The target was an Arm DNA-binding domain-containing protein from the bacterial family Aeromonadaceae, possibly just one domain of the full protein. Its binding site ran along an exposed strand and across neighbouring helices and loops, with hydrophobic patches set among charged side chains.

Target sequence: MGSIRSREGKLFFDFHYQMIRCREQTLLKDTKLNRCKLEKIMGEIDGAIRLGRFIYRDYFPNSKRCAQFDQCDVATQQLIASQPESPSLISNMCHRRCKNDPLTPE

The starting design, an 84-residue minibinder: GEFEIEEEEVVGRIGNLITIRFRLKSGRTIWINVMRLPDEPDDSAEGYVLWTSIDVEDEEDRRFINRLPDKIMERAIEIYKELQ

The two are predicted to dock like this:
């Protein structure tokens, strides 16, 4: 179970994945509204982890921790590709890039 | 100054999540992940969540994040809106 925590006035994600403590920095000040926003995302991350559908790089694409998880997440990516389900916390917003650059994979 | 943007590039898109690479005049590169929350109005800055890939335990990285001007976050949101 992950949480949103504060250090020096800025919020960060604090959770465990694959038995490794993960802390990922945000740009958001510690306010009630910002905590609420980040807790929604943390809840989706927690849910995805429990279902075995979490891909670290999808949520934290530039994290130094991605290399640790890429190997194990390959199996998860293959599993997700074989199932007709929308796993993303952003699934209820379907806007895509402009028509000039339709690089969205299926 | 040191936070002036020299280069900006969208390097990732996964649904509502966009990742933007900024190179600053100081030479530092930062990746900002921007996402719009589904229950928030599109025209509100409060409808966006922004995070970055910086080690929470590195004191210099934390100081860097705390010194980032709001204009960097505003530019990231602006780019996000342009791609909608």
């Amino acid at each position: 179970m992950g949480s949103i925590r504060s250090r020096e006035g800025k919020l960060f994600f604090d959770f465990h994945y694959q038995m490794i403590r993960c802390r990922e920095q945000t740009l958001l000040k510690d306010t009630k509204l910002n905590r609420c926003k980040l807790e929604k995302i943390m809840g989706e991350i927690d849910g995805a982890i429990r279902l075995g559908r979490f891909i670290y790089r999808d949520y934290f694409p530039n994290s130094k921790r991605c290399a640790q998880f890429d190997q194990c997440d390959v199996a998860t990516q293959q599993l997700i590709a074989s199932q007709p389900e929308s796993p993303s916390l952003i699934s209820n917003m379907c806007h895509r890039r402009c028509k000039n650059d339709p690089l969205t994979p299926e | 100054g040191e936070f002036e943007i020299e280069e900006e590039e969208v390097v990732g898109r996964i649904g509502n999540l966009i990742t933007i690479r900024f190179r600053l005049k100081s030479g530092r590169t930062i990746w900002i992940n921007v996402m719009r929350l589904p229950d928030e109005p599109d025209d509100s800055a409060e409808g966006y969540v922004l995070w970055t890939s910086i080690d929470v335990e590195d004191e210099e990285d934390r100081r860097f994040i705390n010194r980032l001007p709001d204009k960097i976050m505003e530019r990231a949101i602006e780019i996000y809106k342009e791609l909608q």

All structures and binding effects described here came from structure prediction, not from laboratory experiments. At the start, the binder's fourth strand and the loop after it paired with the target's backbone at Q25 and L27, while binder V49 and W51 packed against target residues including I41. Each trial made one or more swaps in the reference, meaning the best design up to that point.

When the binder was edited by L17V+I32L, it was predicted to bind far less strongly. Binder L17, on the second strand, had grazed target D58, Y59 and I90, and I32, on the third, had packed against target L27. The variant could not be placed on the target with confidence. Both swaps kept a hydrophobic side chain but changed its branching, which may have disturbed the packing of the sheet. Neither could be blamed individually.

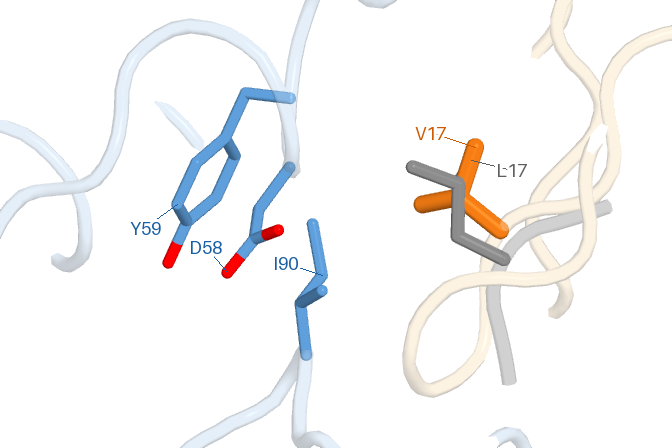
L17V beside target D58, Y59 and I90, with the old side chain in gray, the new one in orange and target residues in blue. Throughout, dashed lines are the polar contacts of just the one model drawn; the discussion ignores those that don't recur across predictions.

As for R36N, the binder ended up binding worse in the model. The arginine, on the third strand, had rested against target M93, whereas asparagine found no lasting contact. Arginine has a long hydrocarbon stem that can pack against methionine, and the shorter replacement probably lacked the reach.

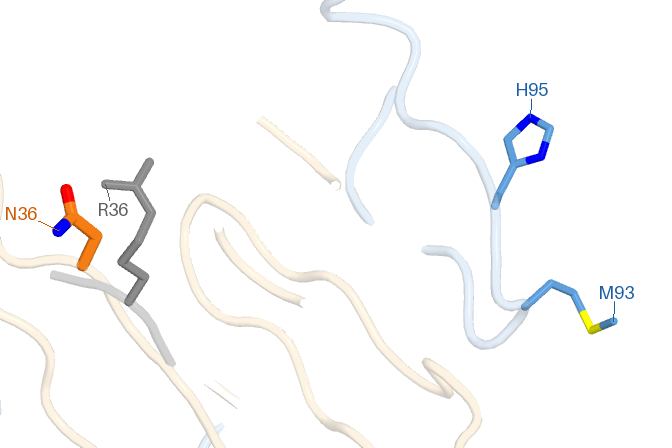
R36N with target M93 and H95.

The L50F form of the binder was predicted to grip the target more tightly, and it became the reference. Both residues at this fourth-strand position made a backbone-to-backbone hydrogen bond with target L27 and packed on its side chain. With the partner unchanged, a plausible explanation was that the broader aromatic ring covered that hydrophobic surface more fully.

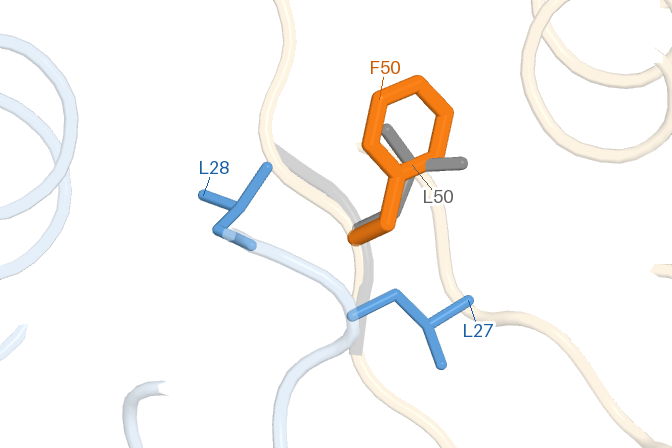
L50F with target L27 and L28.

The A45G variant, modelled with the target, seemed no different as a binder and was not kept. Alanine and glycine at this loop position both only skimmed target K37, so the missing methyl group had apparently contributed little.

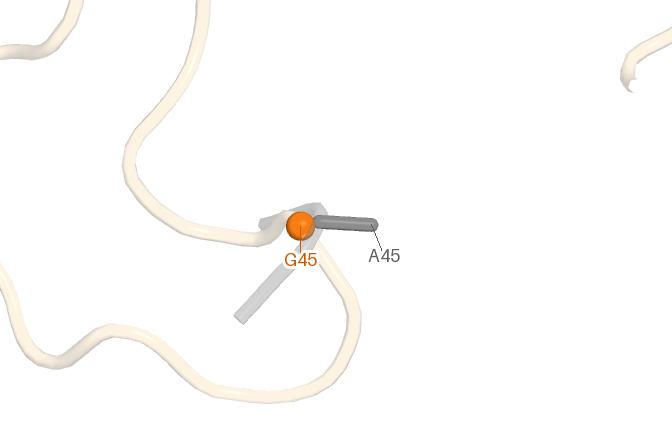
A45G, with no target residue near enough to be drawn.

With Y48E, the binder was expected to bind much less strongly. Y48, on the fourth strand, had used its backbone to hydrogen-bond with target K37, and the variant had no reliable docked position. Glutamate has the same backbone atoms, so that bond alone did not explain the result. The tyrosine ring may have helped hold the binder's own strand in shape.

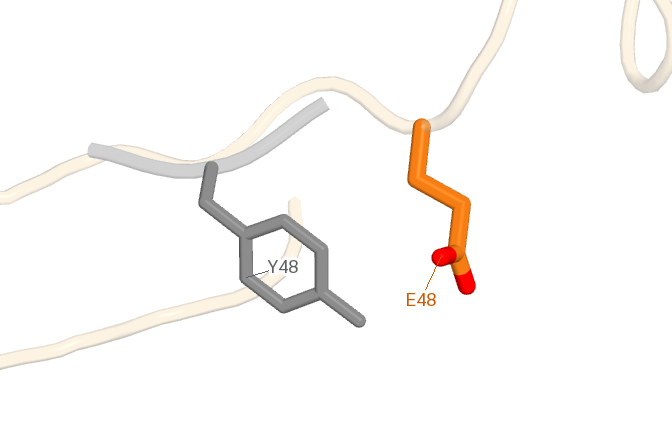
Y48E, with the variant laid onto the earlier design's pose and no target residue close enough to show.

As for F50V, predicted binding got worse. Phenylalanine's backbone pairing and packing with target L27 gave way to a faint touch on target L28, and the binder shifted. New polar contacts formed with target K37, K40 and Y59, but binder V49 came away from target L28 and V56 from target E24. Valine normally suits strands, so size was the likelier problem: at position 50, the predictions improved from valine to leucine to phenylalanine.

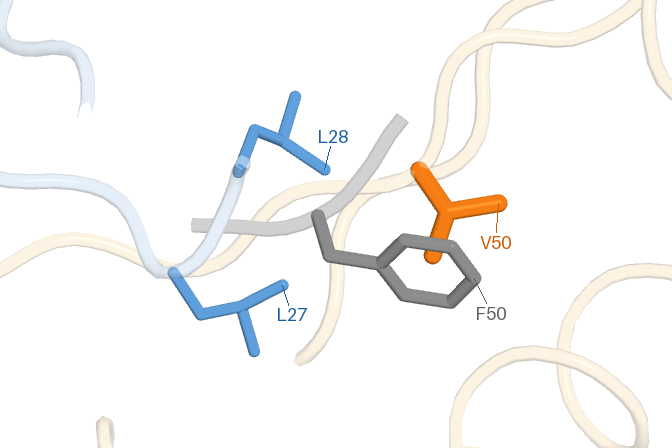
F50V with target L27 and L28.

The I65A form gripped the target far less tightly in the model. From the binder's first helix, I65 had packed on target L27, whereas alanine only brushed L27 and K10. Binder E46 also lost its packing on target L33. Cutting the side chain to a methyl group probably left a gap where the helix met the target.

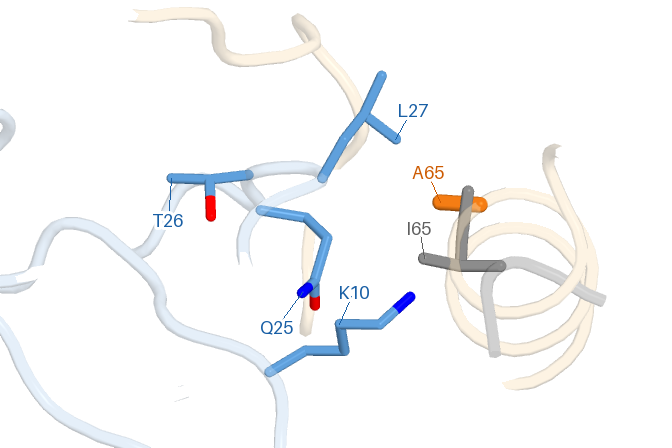
I65A with target K10, Q25, T26 and L27.

Modelled in the complex, the A45K+E46L variant appeared to be a weaker binder. Lysine at loop position 45 stayed at the fringe of target K37, as alanine had. Leucine at 46 kept the backbone hydrogen bond to K37 but lost glutamate's packing on target L33. The pair also made the loop more positive next to a target lysine. Either effect could have hurt, and the swaps were not tested apart.

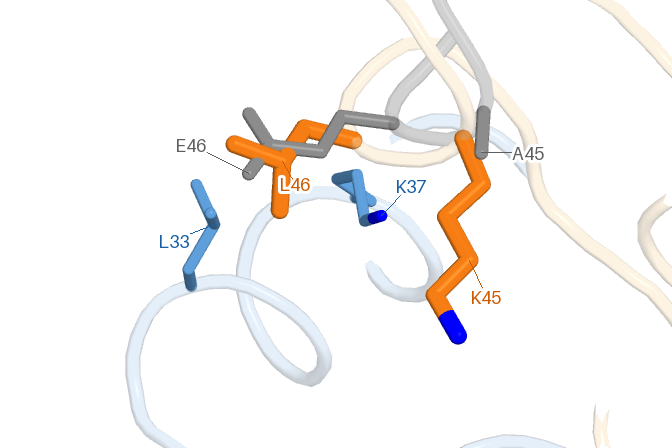
A45K+E46L with target L33 and K37.

Edited by D39L, the binder was predicted to bind about as strongly as the reference, which stayed in place. The loop aspartate had no consistent partner, while leucine packed on target K37. Leucine can lie along a lysine's hydrocarbon stem, but here the added contact brought no evident benefit.

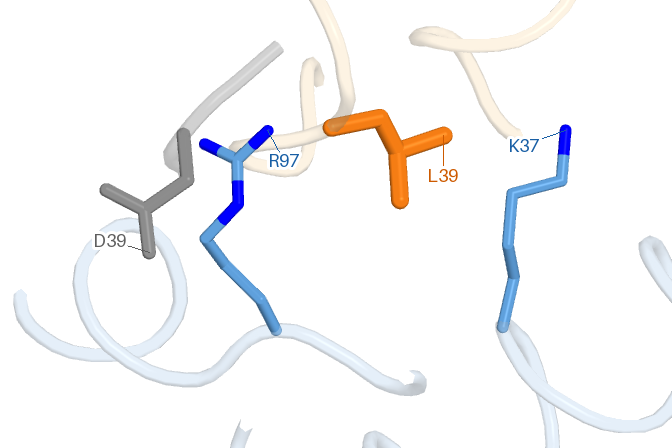
D39L with target K37 and R97, the old binder laid onto the new pose.

As for N66E, the binder came out binding worse in the prediction. N66, on the first helix, had hydrogen-bonded to target E8. Glutamate replaced a neutral hydrogen-bond donor with a negative charge close to that acidic residue, most likely turning an attraction into a repulsion.

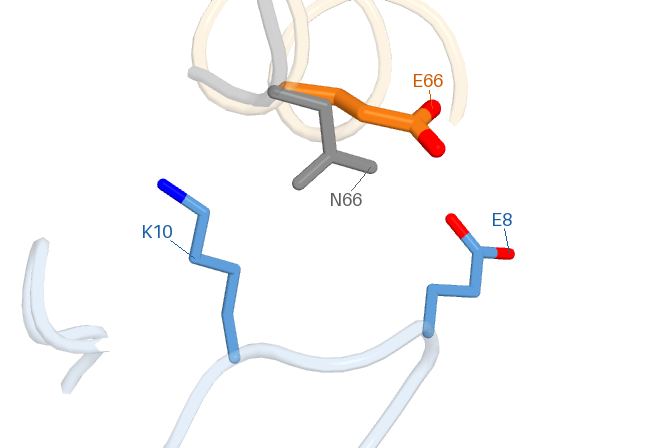
N66E with target E8 and K10.

The P38V form was computed to hold the target about as tightly as before and was set aside. The loop proline had made no persistent contact, and valine only just reached target L89. Neither proline's rigidity nor this glancing hydrophobic touch seemed to matter much.

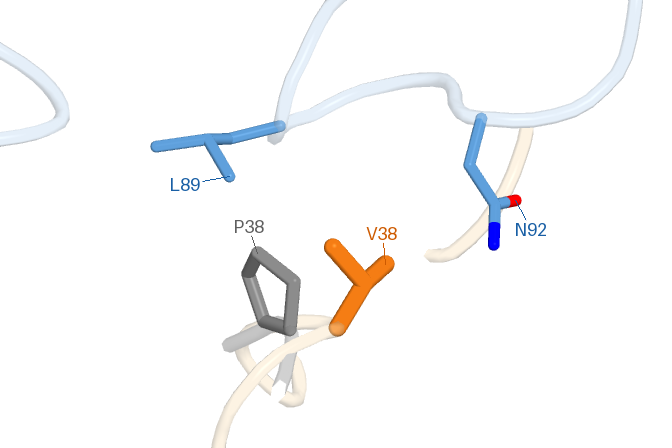
P38V with target L89 and N92.

The I54L variant looked like a stronger binder in the model and became the reference. Both side chains at this loop position only grazed target Q25, so direct contact did not explain the gain. Elsewhere, binder I65 gained packing on target K10 and Q25, while N66 lost its hydrogen bond to target E8. The change in branching may have let the loop and the following helix settle differently.

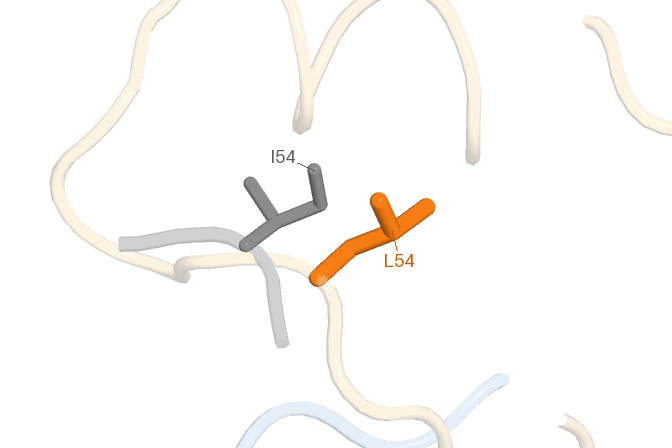
I54L, with no target residue within drawing range.

After D39G+V56P, the binder was expected to bind about as strongly as before, and neither swap was kept. Loop position 39 still had no regular partner. Proline at loop position 56 retained valine's packing on target F12, R23 and Q25 and added E24, suggesting that either compact hydrophobic residue could fit. Binder N66 regained its bond to target E8, but binder L17 and L37 lost their packing on target Y59 and I41, respectively. These changes may have cancelled out.

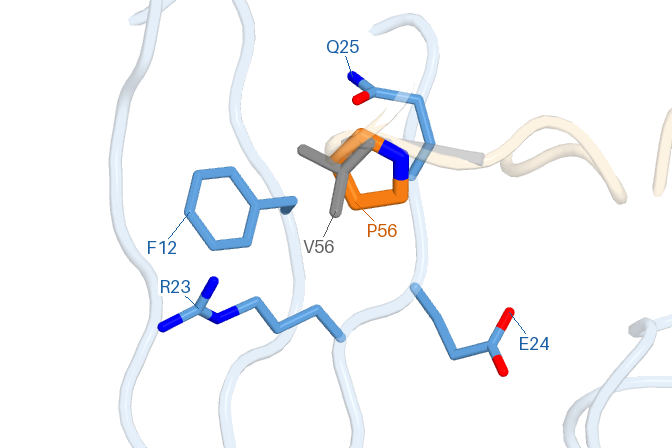
V56P with target F12, R23, E24 and Q25.

As for E40Y, the binder ended up with better predicted binding, and the swap was carried forward. The loop glutamate had made only marginal contact with target K40. Tyrosine packed on L33 and K37 of the target's helix, where a flat ring could cover both a leucine and a lysine stem. Binder D39 also formed a salt bridge with target K40, binder L17 gained packing on target P61, and F50 on target L28. The benefit may therefore have included better seating overall.

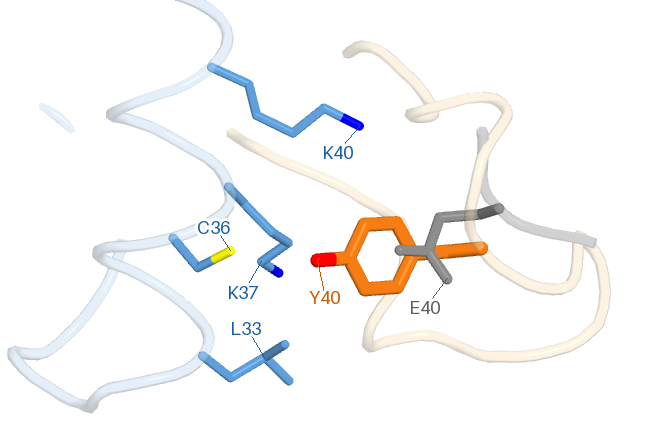
E40Y with target L33, C36, K37 and K40.

The I65M form had a looser predicted grip. Methionine packed on the same target residues as isoleucine, K10, Q25 and L27, but binder T52 lost its packing on Q25, and N66 lost a hydrogen bond to the backbone of target E8. Together with the alanine result, this suggested that the spot needed some bulk, in a more compact shape than a long, flexible chain.

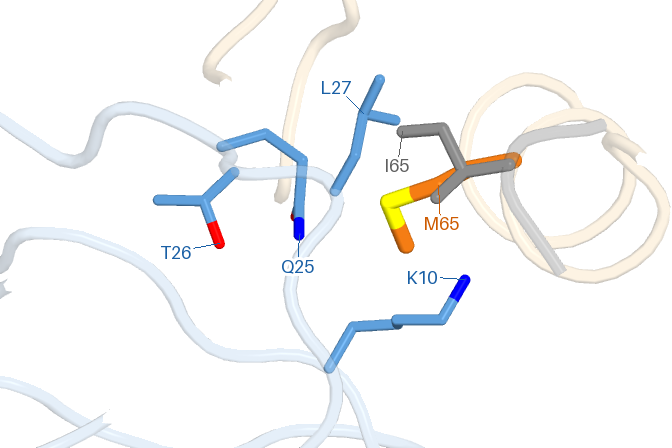
I65M with target K10, Q25, T26 and L27.

In the modelled complex, the N16A variant seemed about as good a binder as the reference and was not adopted. The loop asparagine had hydrogen-bonded to the backbone of target L89 and paired backbone to backbone with I90, while alanine only skimmed target L89 and N92. Those bonds apparently added little, perhaps because water could satisfy the same groups.

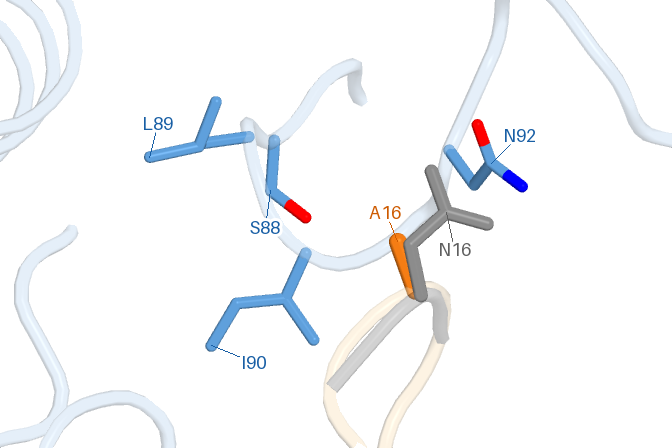
N16A with target S88, L89, I90 and N92.

With E57L, the binder was predicted to bind about as strongly, leaving the reference unchanged. The loop glutamate had both packed on target R23 and formed a salt bridge with it. Leucine kept only the packing, which suggested that the charge pairing was dispensable.

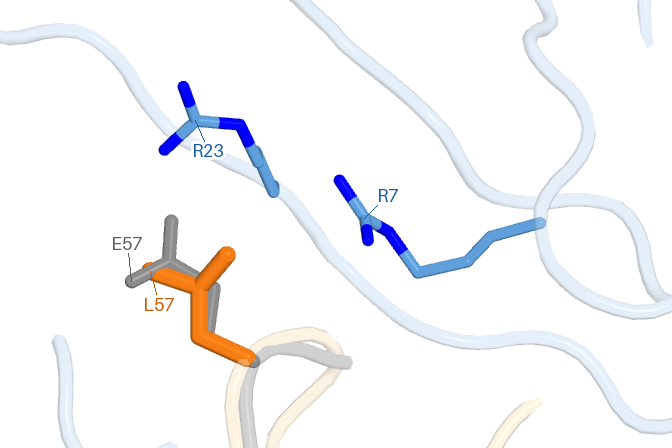
E57L with target R7 and R23.

As for N33L+E57F, modelled binding was worse. Leucine at 33, on the binder's third strand, packed on target P61 as asparagine had. Phenylalanine at 57 gave up the salt bridge but packed on target R7, F12 and R23. Meanwhile, binder L17 lost contact with target P61, I65 lost its packing on target K10, and N66 lost its bond to the backbone of target E8. The E57L result made the salt bridge an unlikely culprit. Either new side chain might have nudged its neighbours out of place.

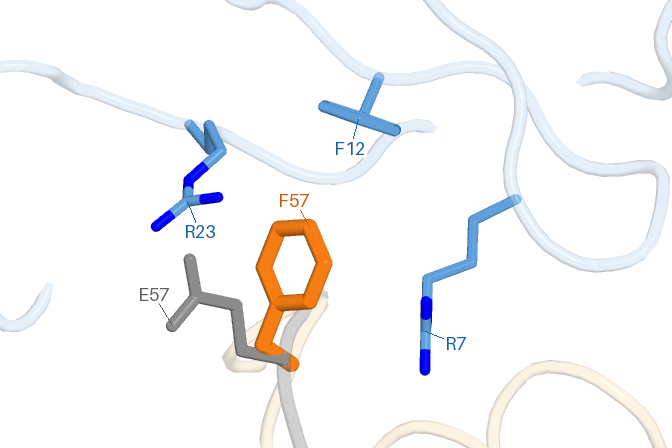
E57F with target R7, F12 and R23.

The W31N+I65V form was predicted to grip the target more tightly and became the reference. On the third strand, W31 had packed on target N62, which asparagine only brushed. Valine at 65 kept the packing on target K10, Q25 and L27 and added a hydrogen bond from its backbone to K10. A slightly smaller, still branched side chain may have let the helix sit closer, consistent with the poorer results for alanine and methionine. Because the swaps came together, neither could be given the credit.

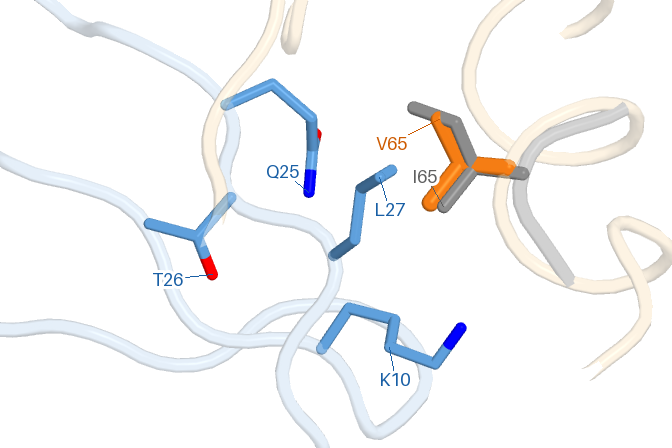
I65V with target K10, Q25, T26 and L27.

That design was the best overall, carrying W31N+E40Y+L50F+I54L+I65V. It was predicted to bind far better than the starting design, with a confidently modelled interface.

Final sequence: GEFEIEEEEVVGRIGNLITIRFRLKSGRTININVMRLPDYPDDSAEGYVFWTSLDVEDEEDRRFVNRLPDKIMERAIEIYKELQ

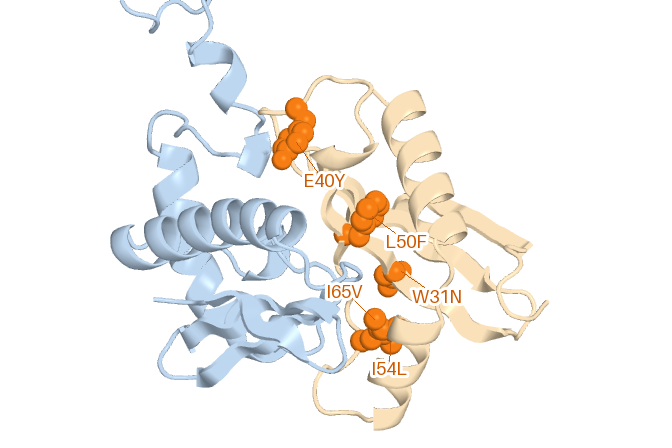
The whole final complex, with the target in pale blue, the binder in pale orange and side chains that differ from the start as orange spheres.

For this target, the predictions favored a binder that paired its backbone with target Q25 and L27, through binder positions 52 and 50, and surrounded that pairing with hydrophobic packing. Target L27 was the hub, met by binder I32, F50, V65, L68 and M73. Position 50 did best with a large aromatic ring, and position 65 with a compact, branched side chain such as isoleucine or valine. Binder V49 and W51 covered the patch around target I41, although neither was varied. Farther out, the predictions favored tyrosine at 40 against target L33 and K37, leucine at 54, the long arginine at 36, and a neutral hydrogen-bond donor at 66 near target E8.

The models argued against small side chains at 50 or 65, methionine at 65, a negative charge facing target E8, and trading Y48 for glutamate. The paired swaps L17V+I32L, A45K+E46L and N33L+E57F were also disfavored. Positions 16, 38, 39, 45 and 57 each tolerated a single swap with little predicted effect, so an extra contact at the rim counted for less than a close fit around the paired strands.